# Tuning a minibinder against a Kangiella cyclic diguanosine monophosphate-binding protein

The target is a cyclic diguanosine monophosphate-binding protein from Kangiella.

Target sequence: MNSERRQFTRVPISAKALIEHNGKQHTAKVVDISLNGAHLRTEVSLKKDSNIQLQIIFDELSPPIHMLAKVVYHKDQDYGVECQEIDLDSMLHLRSMLTLYNNDPETIHQESQALWERNTQGSD

Starting binder: QLFLEKLKEIKEKLNPKQKEAFKKLAEVLEKGDKEGLKNLFKLFDEATEGFSEEDRLEFLQYFDDMIFIYMSYKREKRRQ

The predicted pose of the binder on its target:
Amino acid sequence: MNSERRQFTRVPISAKALIEHNGKQHTAKVVDISLNGAHLRTEVSLKKDSNIQLQIIFDELSPPIHMLAKVVYHKDQDYGVECQEIDLDSMLHLRSMLTLYNNDPETIHQESQALWERNTQGSD
Amino acid sequence: QLFLEKLKEIKEKLNPKQKEAFKKLAEVLEKGDKEGLKNLFKLFDEATEGFSEEDRLEFLQYFDDMIFIYMSYKREKRRQ
């Protein structure tokens, strides 16, 4: 649990993930997730700073969340990944799930503001 | 086009007080000038000042969707 210096609340949501890396698909467990990334547990070896295509699956009836993520931390089978790109439908789905499970819309709103400010200020 | 359609979908779900706030915020997003966008969250606070907690928390989630819709729209325009 690496919670220090994070702007984004990590919500412990048990979910399955599929990782596409070097043309191969692997399974992982989501330990927690935020607007900006996830903590994954998997047996596949992923190198720090590598990119992975990630599908996060909360249940079989809803579409997966699709995310391009970068490995920013690993220890044993635990990996921290940071979101690099996410399509609109996935982002709205992710925000909705975080609000539901955290039951704290104000906090998710403040984190959405942080993403907005990063996006508008980062275009300098 | 998709941007405006997504905003219209949100508008249809709002109660009358929320629609008034929506109009102010959507106008800023549609205009897209730097000053308006920079002050968007301040305008949200001002436009929702008189809301009940329930109405504000509900609208807050719609507003967050509006800003993600805008950011996705701008990313698509940058992809040429």
């Amino acid at each position: 649990m690496n919670s220090e210096r994070r702007q984004f609340t990590r919500v412990p949501i048990s979910a399955k993930a599929l990782i596409e890396h070097n043309g191969k698909q692997h399974t992982a467990k989501v330990v927690d997730i935020s607007l900006n990334g996830a903590h994954l547990r998997t047996e596949v070896s992923l190198k720090k700073d590598s990119n992975i295509q990630l599908q996060i699956i909360f249940d079989e009836l809803s579409p997966p969340i699709h995310m391009l993520a970068k490995v920013v931390y690993h220890k044993d089978q635990d990996y921290g990944v940071e979101c690099q790109e996410i399509d609109l439908d996935s982002m709205l789905h992710l925000r909705s799930m975080l609000t539901l499970y955290n039951n704290d819309p104000e906090t998710i709103h403040q984190e959405s503001q942080a993403l907005w400010e990063r996006n508008t200020q980062g275009s300098d | 086009q998709l941007f405006l359609e997504k905003l219209k979908e949100i508008k249809e779900k709002l109660n009358p007080k929320q629609k008034e706030a929506f109009k102010k915020l959507a106008e800023v997003l549609e205009k897209g000038d730097k000053e308006g966008l920079k002050n968007l969250f301040k305008l949200f606070d001002e436009a929702t000042e008189g809301f009940s907690e329930e109405d504000r928390l509900e609208f807050l989630q719609y507003f967050d969707d509006m800003i993600f819709i805008y950011m996705s729209y701008k990313r698509e325009k940058r992809r040429q």

All structures and binding outcomes here are computed predictions, and none has been checked by experiment.

## Round 1

The binder receives Q61D, F68L and R78K, all in its fourth helix. Q61 rests against target P105, R78 grazes target N119, and F68 lies among target M91, L92, R95, S112 and L115.

The modelled interface deteriorates sharply, and the starting design stays. The variant has no reliable bound arrangement, so its contacts cannot be read and no single change can be blamed.

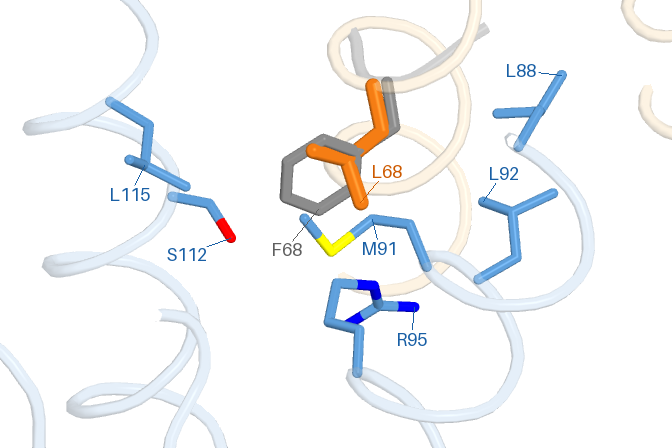
F68L beside target M91, L92, R95, S112 and L115, with the old side chain gray, the new one orange and the target's residues blue. Throughout, dashed lines are the polar contacts of just the one model drawn; the description keeps to bonds found in a majority of the models.

## Round 2

Q61L and F68Y revisit the binder glutamine beside target P105 and the phenylalanine in the patch around target M91.

The pair is predicted to weaken binding and is dropped. L61 only brushes the target. Y68 hydrogen-bonds to target S112 but loses L115, and binder D64 stops packing against S112. The new hydroxyl may not repay the packing it disturbs.

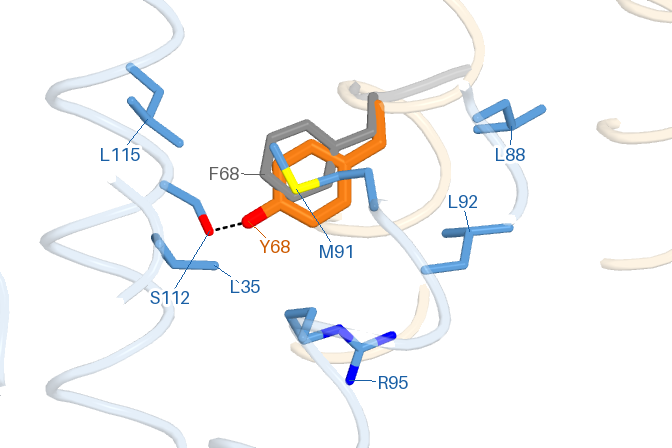
F68Y with target M91, L92, R95, S112 and L115.

## Round 3

F41L and D65N accompany F68L. Binder F41, in the third helix, covers target H109, Q113 and W116. Binder D65 touches target L92 and forms a salt bridge with R95, which F68 also contacts.

This combination is computed to be strongly unfavorable, with no dependable placement on the target. Shrinking two side chains while neutralizing a salt bridge may remove too much at once. The starting design remains.

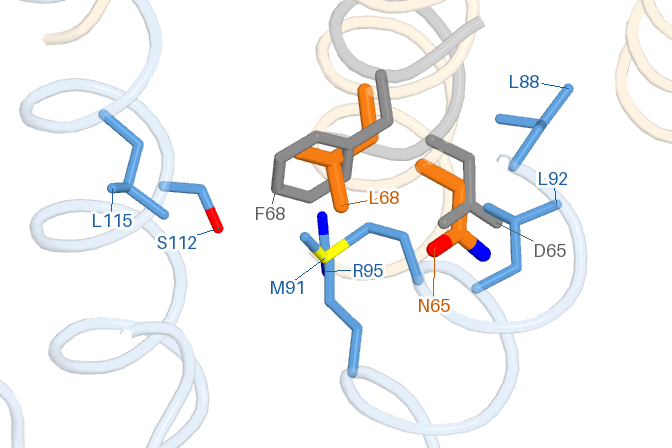
F68L and D65N near target M91, L92, R95 and S112.

## Round 4

L60I, Q61E, F68L and S72P all fall in the binder's fourth helix. L60 contacts target H109, Q61 meets P105, F68 occupies the M91 patch, and S72 touches L88.

The modelled interaction gets much weaker, and the changes are discarded. No convincing complex emerges. Proline is a plausible suspect because it cannot donate the backbone hydrogen bond a helix needs, though its effect is not isolated.

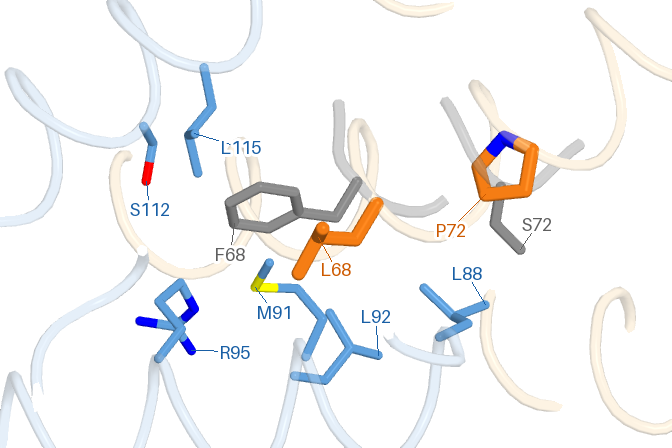
F68L and S72P near target L88, M91, L92 and R95, with the variant laid onto the earlier design's pose.

## Round 5

The changes are L37V, L57Q, Q61D and S72F. Binder L37 packs against target W116 and shares a backbone hydrogen bond with it. L57 skims target P105 and E106, Q61 rests on P105, and S72 touches L88.

Together they are predicted to strengthen binding, and all four enter the best design so far. F72 spreads across target I86, D87, L88 and M91. Binder D61 and D64 both gain salt bridges to target R95. V37 shifts to target E117 and T120, while Q57 has no lasting contact.

The broader nonpolar cover and added charge pairing probably outweigh the losses, which include binder R56's bridge to target E106 and F44's contact with H109.

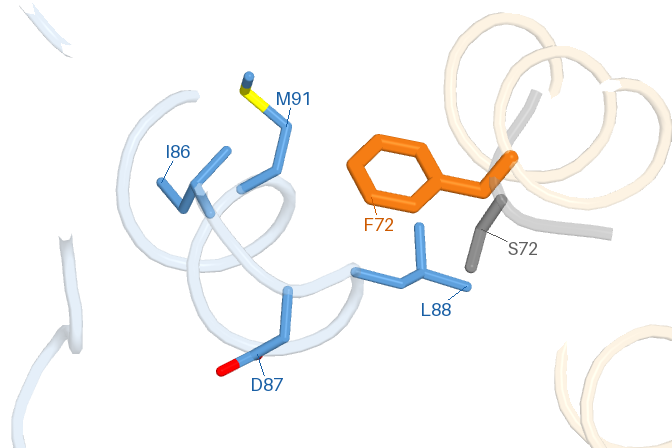
S72F against target I86, D87, L88 and M91.

## Round 6

Next come K38M, D61R, M71F and K74H. Binder K38 grazes target Q121, and D61 pairs with R95. M71 lies along target L115, W116 and N119, while K74 also touches W116.

The set is predicted to diminish binding greatly, so the round 5 design stays. The variant cannot be placed with confidence. D61R would put a positive charge beside target R95, a likely source of repulsion, although the other changes may contribute.

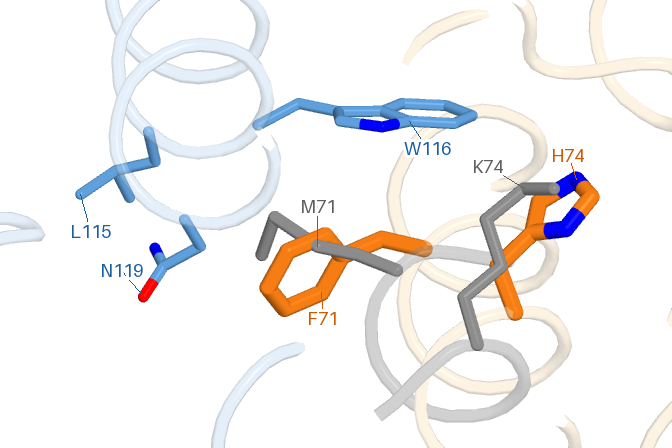
M71F and K74H near target L115, W116 and N119.

## Round 7

K6Y alters a first-helix binder lysine that packs against target L88 and L92 and bridges to D89. V37F alters the valine beside target E117 and T120.

Predicted binding weakens severely, leaving no trustworthy pose, and neither change is kept. Tyrosine cannot replace the lysine's charge, and phenylalanine may be too bulky at position 37; either could explain the result.

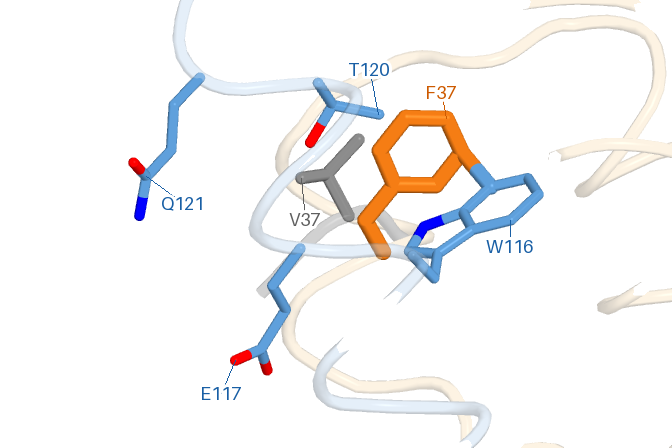
V37F beside target W116, E117, T120 and Q121.

## Round 8

This round combines G36Y, R56I and I69T. Binder G36 has no consistent target contact, R56 only brushes target E106, and I69 sits against L88 and L92.

The computed effect is highly unfavorable, and the round 5 design stands. With no settled complex to inspect, the cause is uncertain. Threonine offers the two target leucines less nonpolar surface, and replacing glycine with tyrosine could strain the binder's own fold.

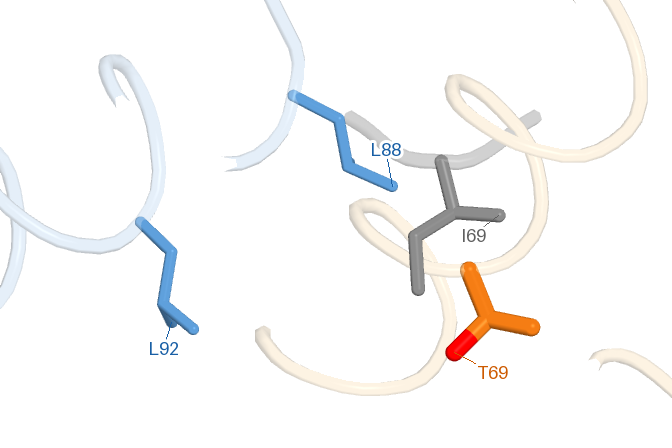
I69T next to target L88 and L92.

## Round 9

K38R, F41R and F68L are made together. Binder K38 grazes target Q121, and F41 contacts H109 and Q113. F68 now touches target L35, M91, R95, S112 and L115.

The modelled interface improves, and all three are carried forward. R41 forms a salt bridge with target E106, L68 settles against M91, L92 and R95, and R38 makes no steady contact. Binder R78 gains a hydrogen bond to the backbone of target N119, while D61 loses its backbone hydrogen bond with R95 and Y70 leaves W116.

F68L also appeared in three variants that fared much worse, so its company matters. Here the new charge pair may help, and binder F72, which also covers target M91, may make a smaller residue at 68 acceptable.

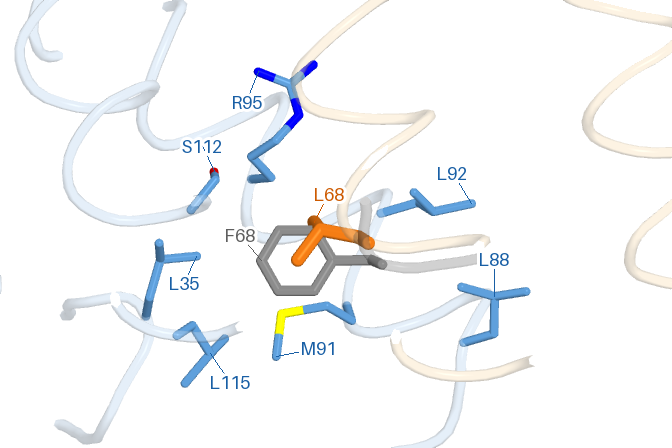
F68L among target L35, M91, L92, R95, S112 and L115.

## Round 10

The binder takes K6M, L60F, M71L and R78L. K6 bridges to target D89 and touches L92, and L60 contacts H109. M71 lies along target L115, W116 and N119, and R78 hydrogen-bonds to the N119 backbone.

A large loss of binding is predicted, with no credible docked arrangement, so the round 9 design remains. Methionine and leucine cannot supply the polar interactions of K6 and R78, which may account for part of the loss.

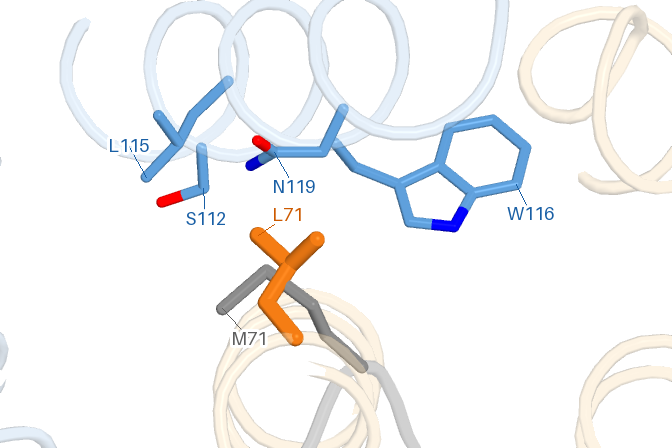
M71L near target S112, L115, W116 and N119.

## Round 11

L29I changes a residue in the binder's second helix that touches target W116. With it come M71Y, beside target L115, W116 and N119, and R79K, at a position that skims E85.

The modelled interaction gets weaker, and the three are set aside. Each new residue keeps its predecessor's partners. Binder K6 loses target L92, but L68 gains S112 and R78 adds a hydrogen bond to N119. These contacts do not explain the decline.

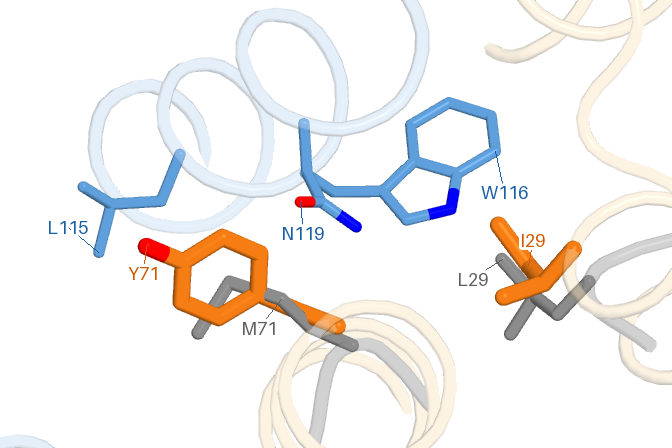
M71Y and L29I around target L115, W116 and N119.

## Round 12

L29A and L40M replace two binder leucines that press against target W116. L40 also touches target Q113.

The pair is predicted to boost binding and joins the best design so far. M40 stays against W116, while A29 only grazes it. Binder R41 gives up target E106 for a salt bridge with E117, a hydrogen bond to Q110 and packing against Q113. A smaller residue and a more flexible one may let this face settle differently, though neither change is tested alone.

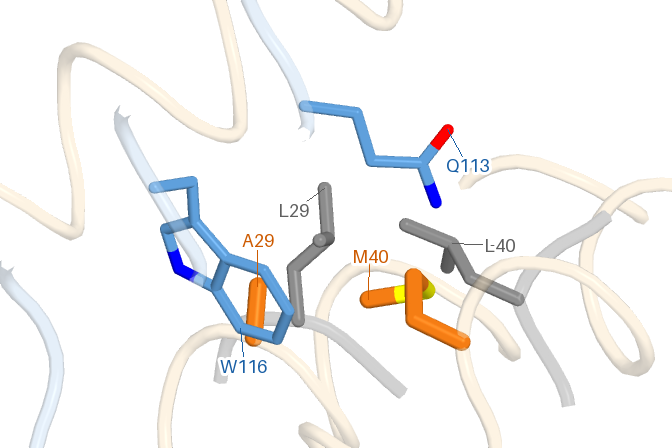
L40M and L29A near target Q113 and W116.

## Round 13

The changes are A29N, V37A, D61E and D65E. Binder A29 grazes target W116, and V37 now contacts W116, E117 and T120. D61 and D65 both bridge to target R95; D61 again has its backbone hydrogen bond with R95, and D65 also touches L92.

The modelled interface deteriorates badly, so the round 12 design stays. N29 still only brushes W116, and A37 loses E117 and T120. E61 keeps just its salt bridge, while E65 loses its own. Binder R41 also leaves target Q110 and Q113. Keeping the charge may not be enough, since glutamate's extra carbon can misplace the acidic group.

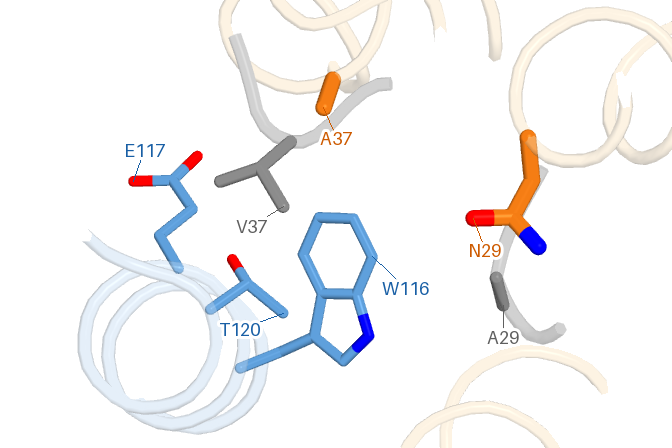
V37A and A29N beside target W116, E117 and T120.

## Round 14

D65W, F72H and R78T lie along the binder's fourth helix. D65 pairs with target R95 and touches L92, F72 covers the stretch from I86 to L88 along with M91, and R78 bonds to the N119 backbone.

These changes are computed to be very unfavorable and are dropped. No reliable pose is found. A lost charge, a more polar ring and a shorter side chain could each undermine an existing contact.

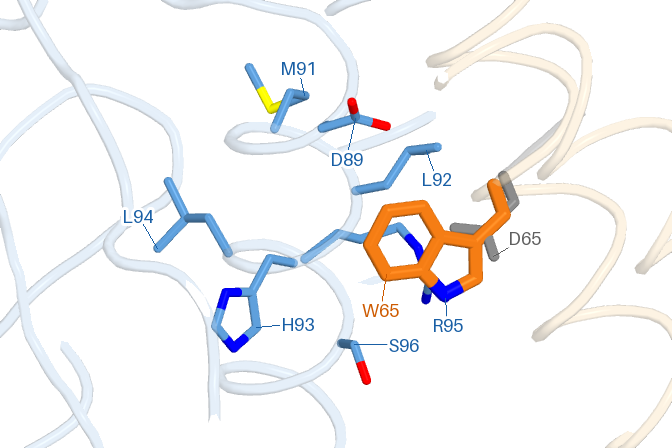
D65W near target D89, M91, L92, R95 and S96, with the variant laid onto the earlier design's pose.

## Round 15

F63E and L68S replace two nonpolar binder residues. F63 packs against target H109, and L68 against M91, L92 and R95.

The pair is predicted to weaken binding drastically, and the best design so far is unchanged. The complex is too uncertain to read. Polar side chains are probably costly to bury here, and serine would fill little of the space leucine occupies.

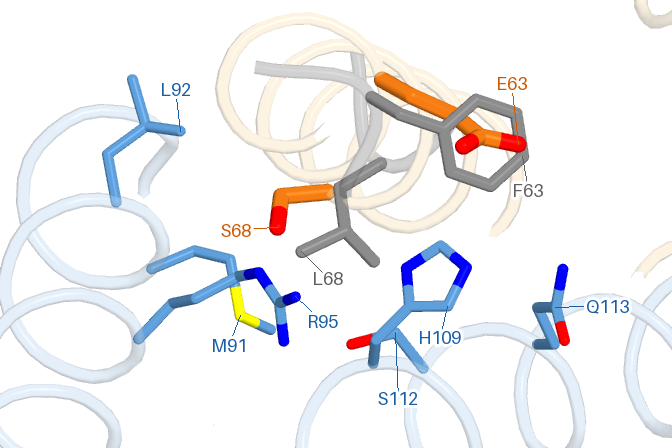
L68S and F63E near target M91, L92, R95 and H109.

## Round 16

This round makes R56Y, D64L and F72Y. Binder R56 once more bridges to target E106. D64 bridges to target R95, hydrogen-bonds to H109 and touches S112, while F72 covers I86, D87, L88 and M91.

The modelled interaction becomes far weaker, and none is retained. Y56 has no steady contact, and L64 loses both polar interactions. Binder R41 swings back to target E106, leaving Q110, Q113 and E117. Y72 keeps its packing and adds a hydrogen bond to the I86 backbone, so the lost polar contacts seem the likelier cause.

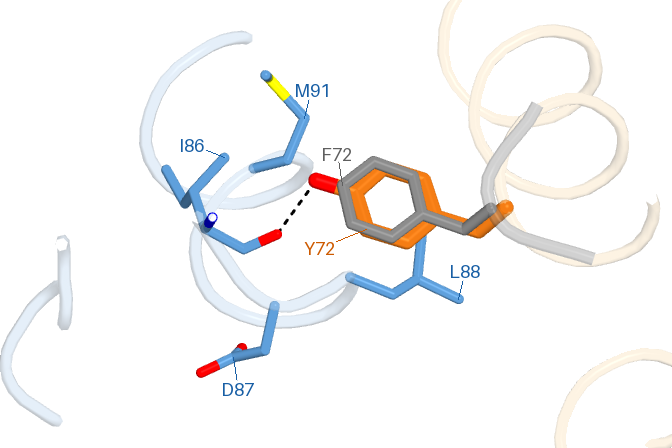
F72Y against target I86, D87, L88 and M91.

## Round 17

The binder receives F3L, V37H, F44Y and Q57E. F3 touches target L88, V37 contacts W116, E117 and T120, F44 is back against H109, and Q57 skims P105.

Binding is predicted to diminish markedly, and the round 12 design stays. L3 keeps L88, but H37 loses E117, and neither Y44 nor E57 holds a steady contact. Binder R41 trades its bonds to target Q110 and E117 for E106, which R56 loses. Poorer fit along the third helix may have disturbed both arginines.

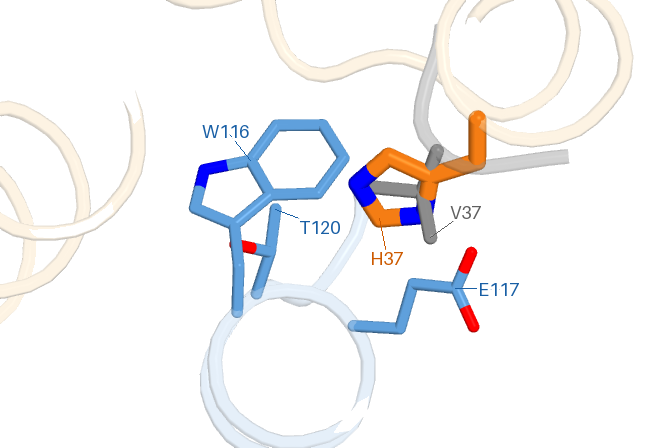
V37H beside target W116, E117 and T120.

## The best design and what the target wants

The round 12 design is the best overall, with a confidently modelled interface and much stronger predicted binding than the start. It carries L29A, L37V, K38R, L40M, F41R, L57Q, Q61D, F68L and S72F.

Final binder: QLFLEKLKEIKEKLNPKQKEAFKKLAEVAEKGDKEGVRNMRKLFDEATEGFSEEDRQEFLDYFDDMILIYMFYKREKRRQ

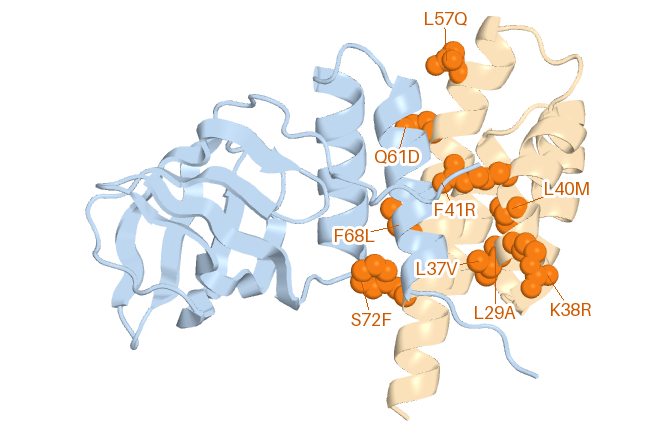
The whole final complex, with the target pale blue, the binder pale orange and the side chains that differ from the start as orange spheres.

Because the changes came in groups, the preferences at individual positions are inferences. The predictions favor nonpolar cover over target L88, M91 and L92, supplied by binder F3, L68, I69 and F72. Target W116 suits aliphatic and methionine side chains, here binder V37, M40, I67 and M71. Binder F44, L60 and F63 pack around target H109.

The predictions also favor matched charges. Aspartates at binder positions 61, 64 and 65 surround target R95, with D64 also bonding to H109. Binder K6 pairs with target D89, R56 with E106, and R41 with E117 while also reaching Q110. Binder R75 and R78 hydrogen-bond to the target backbone at I86 and N119.

The modelled results argue against reversing, removing or lengthening the acidic side chains near target R95, and against proline in the binder's fourth helix. They also discourage polar replacements at binder positions 63, 68 and 69, and aromatic rings at 37 or 71. An extra hydrogen bond is not enough in the predictions when the surrounding packing or charge pairs are lost.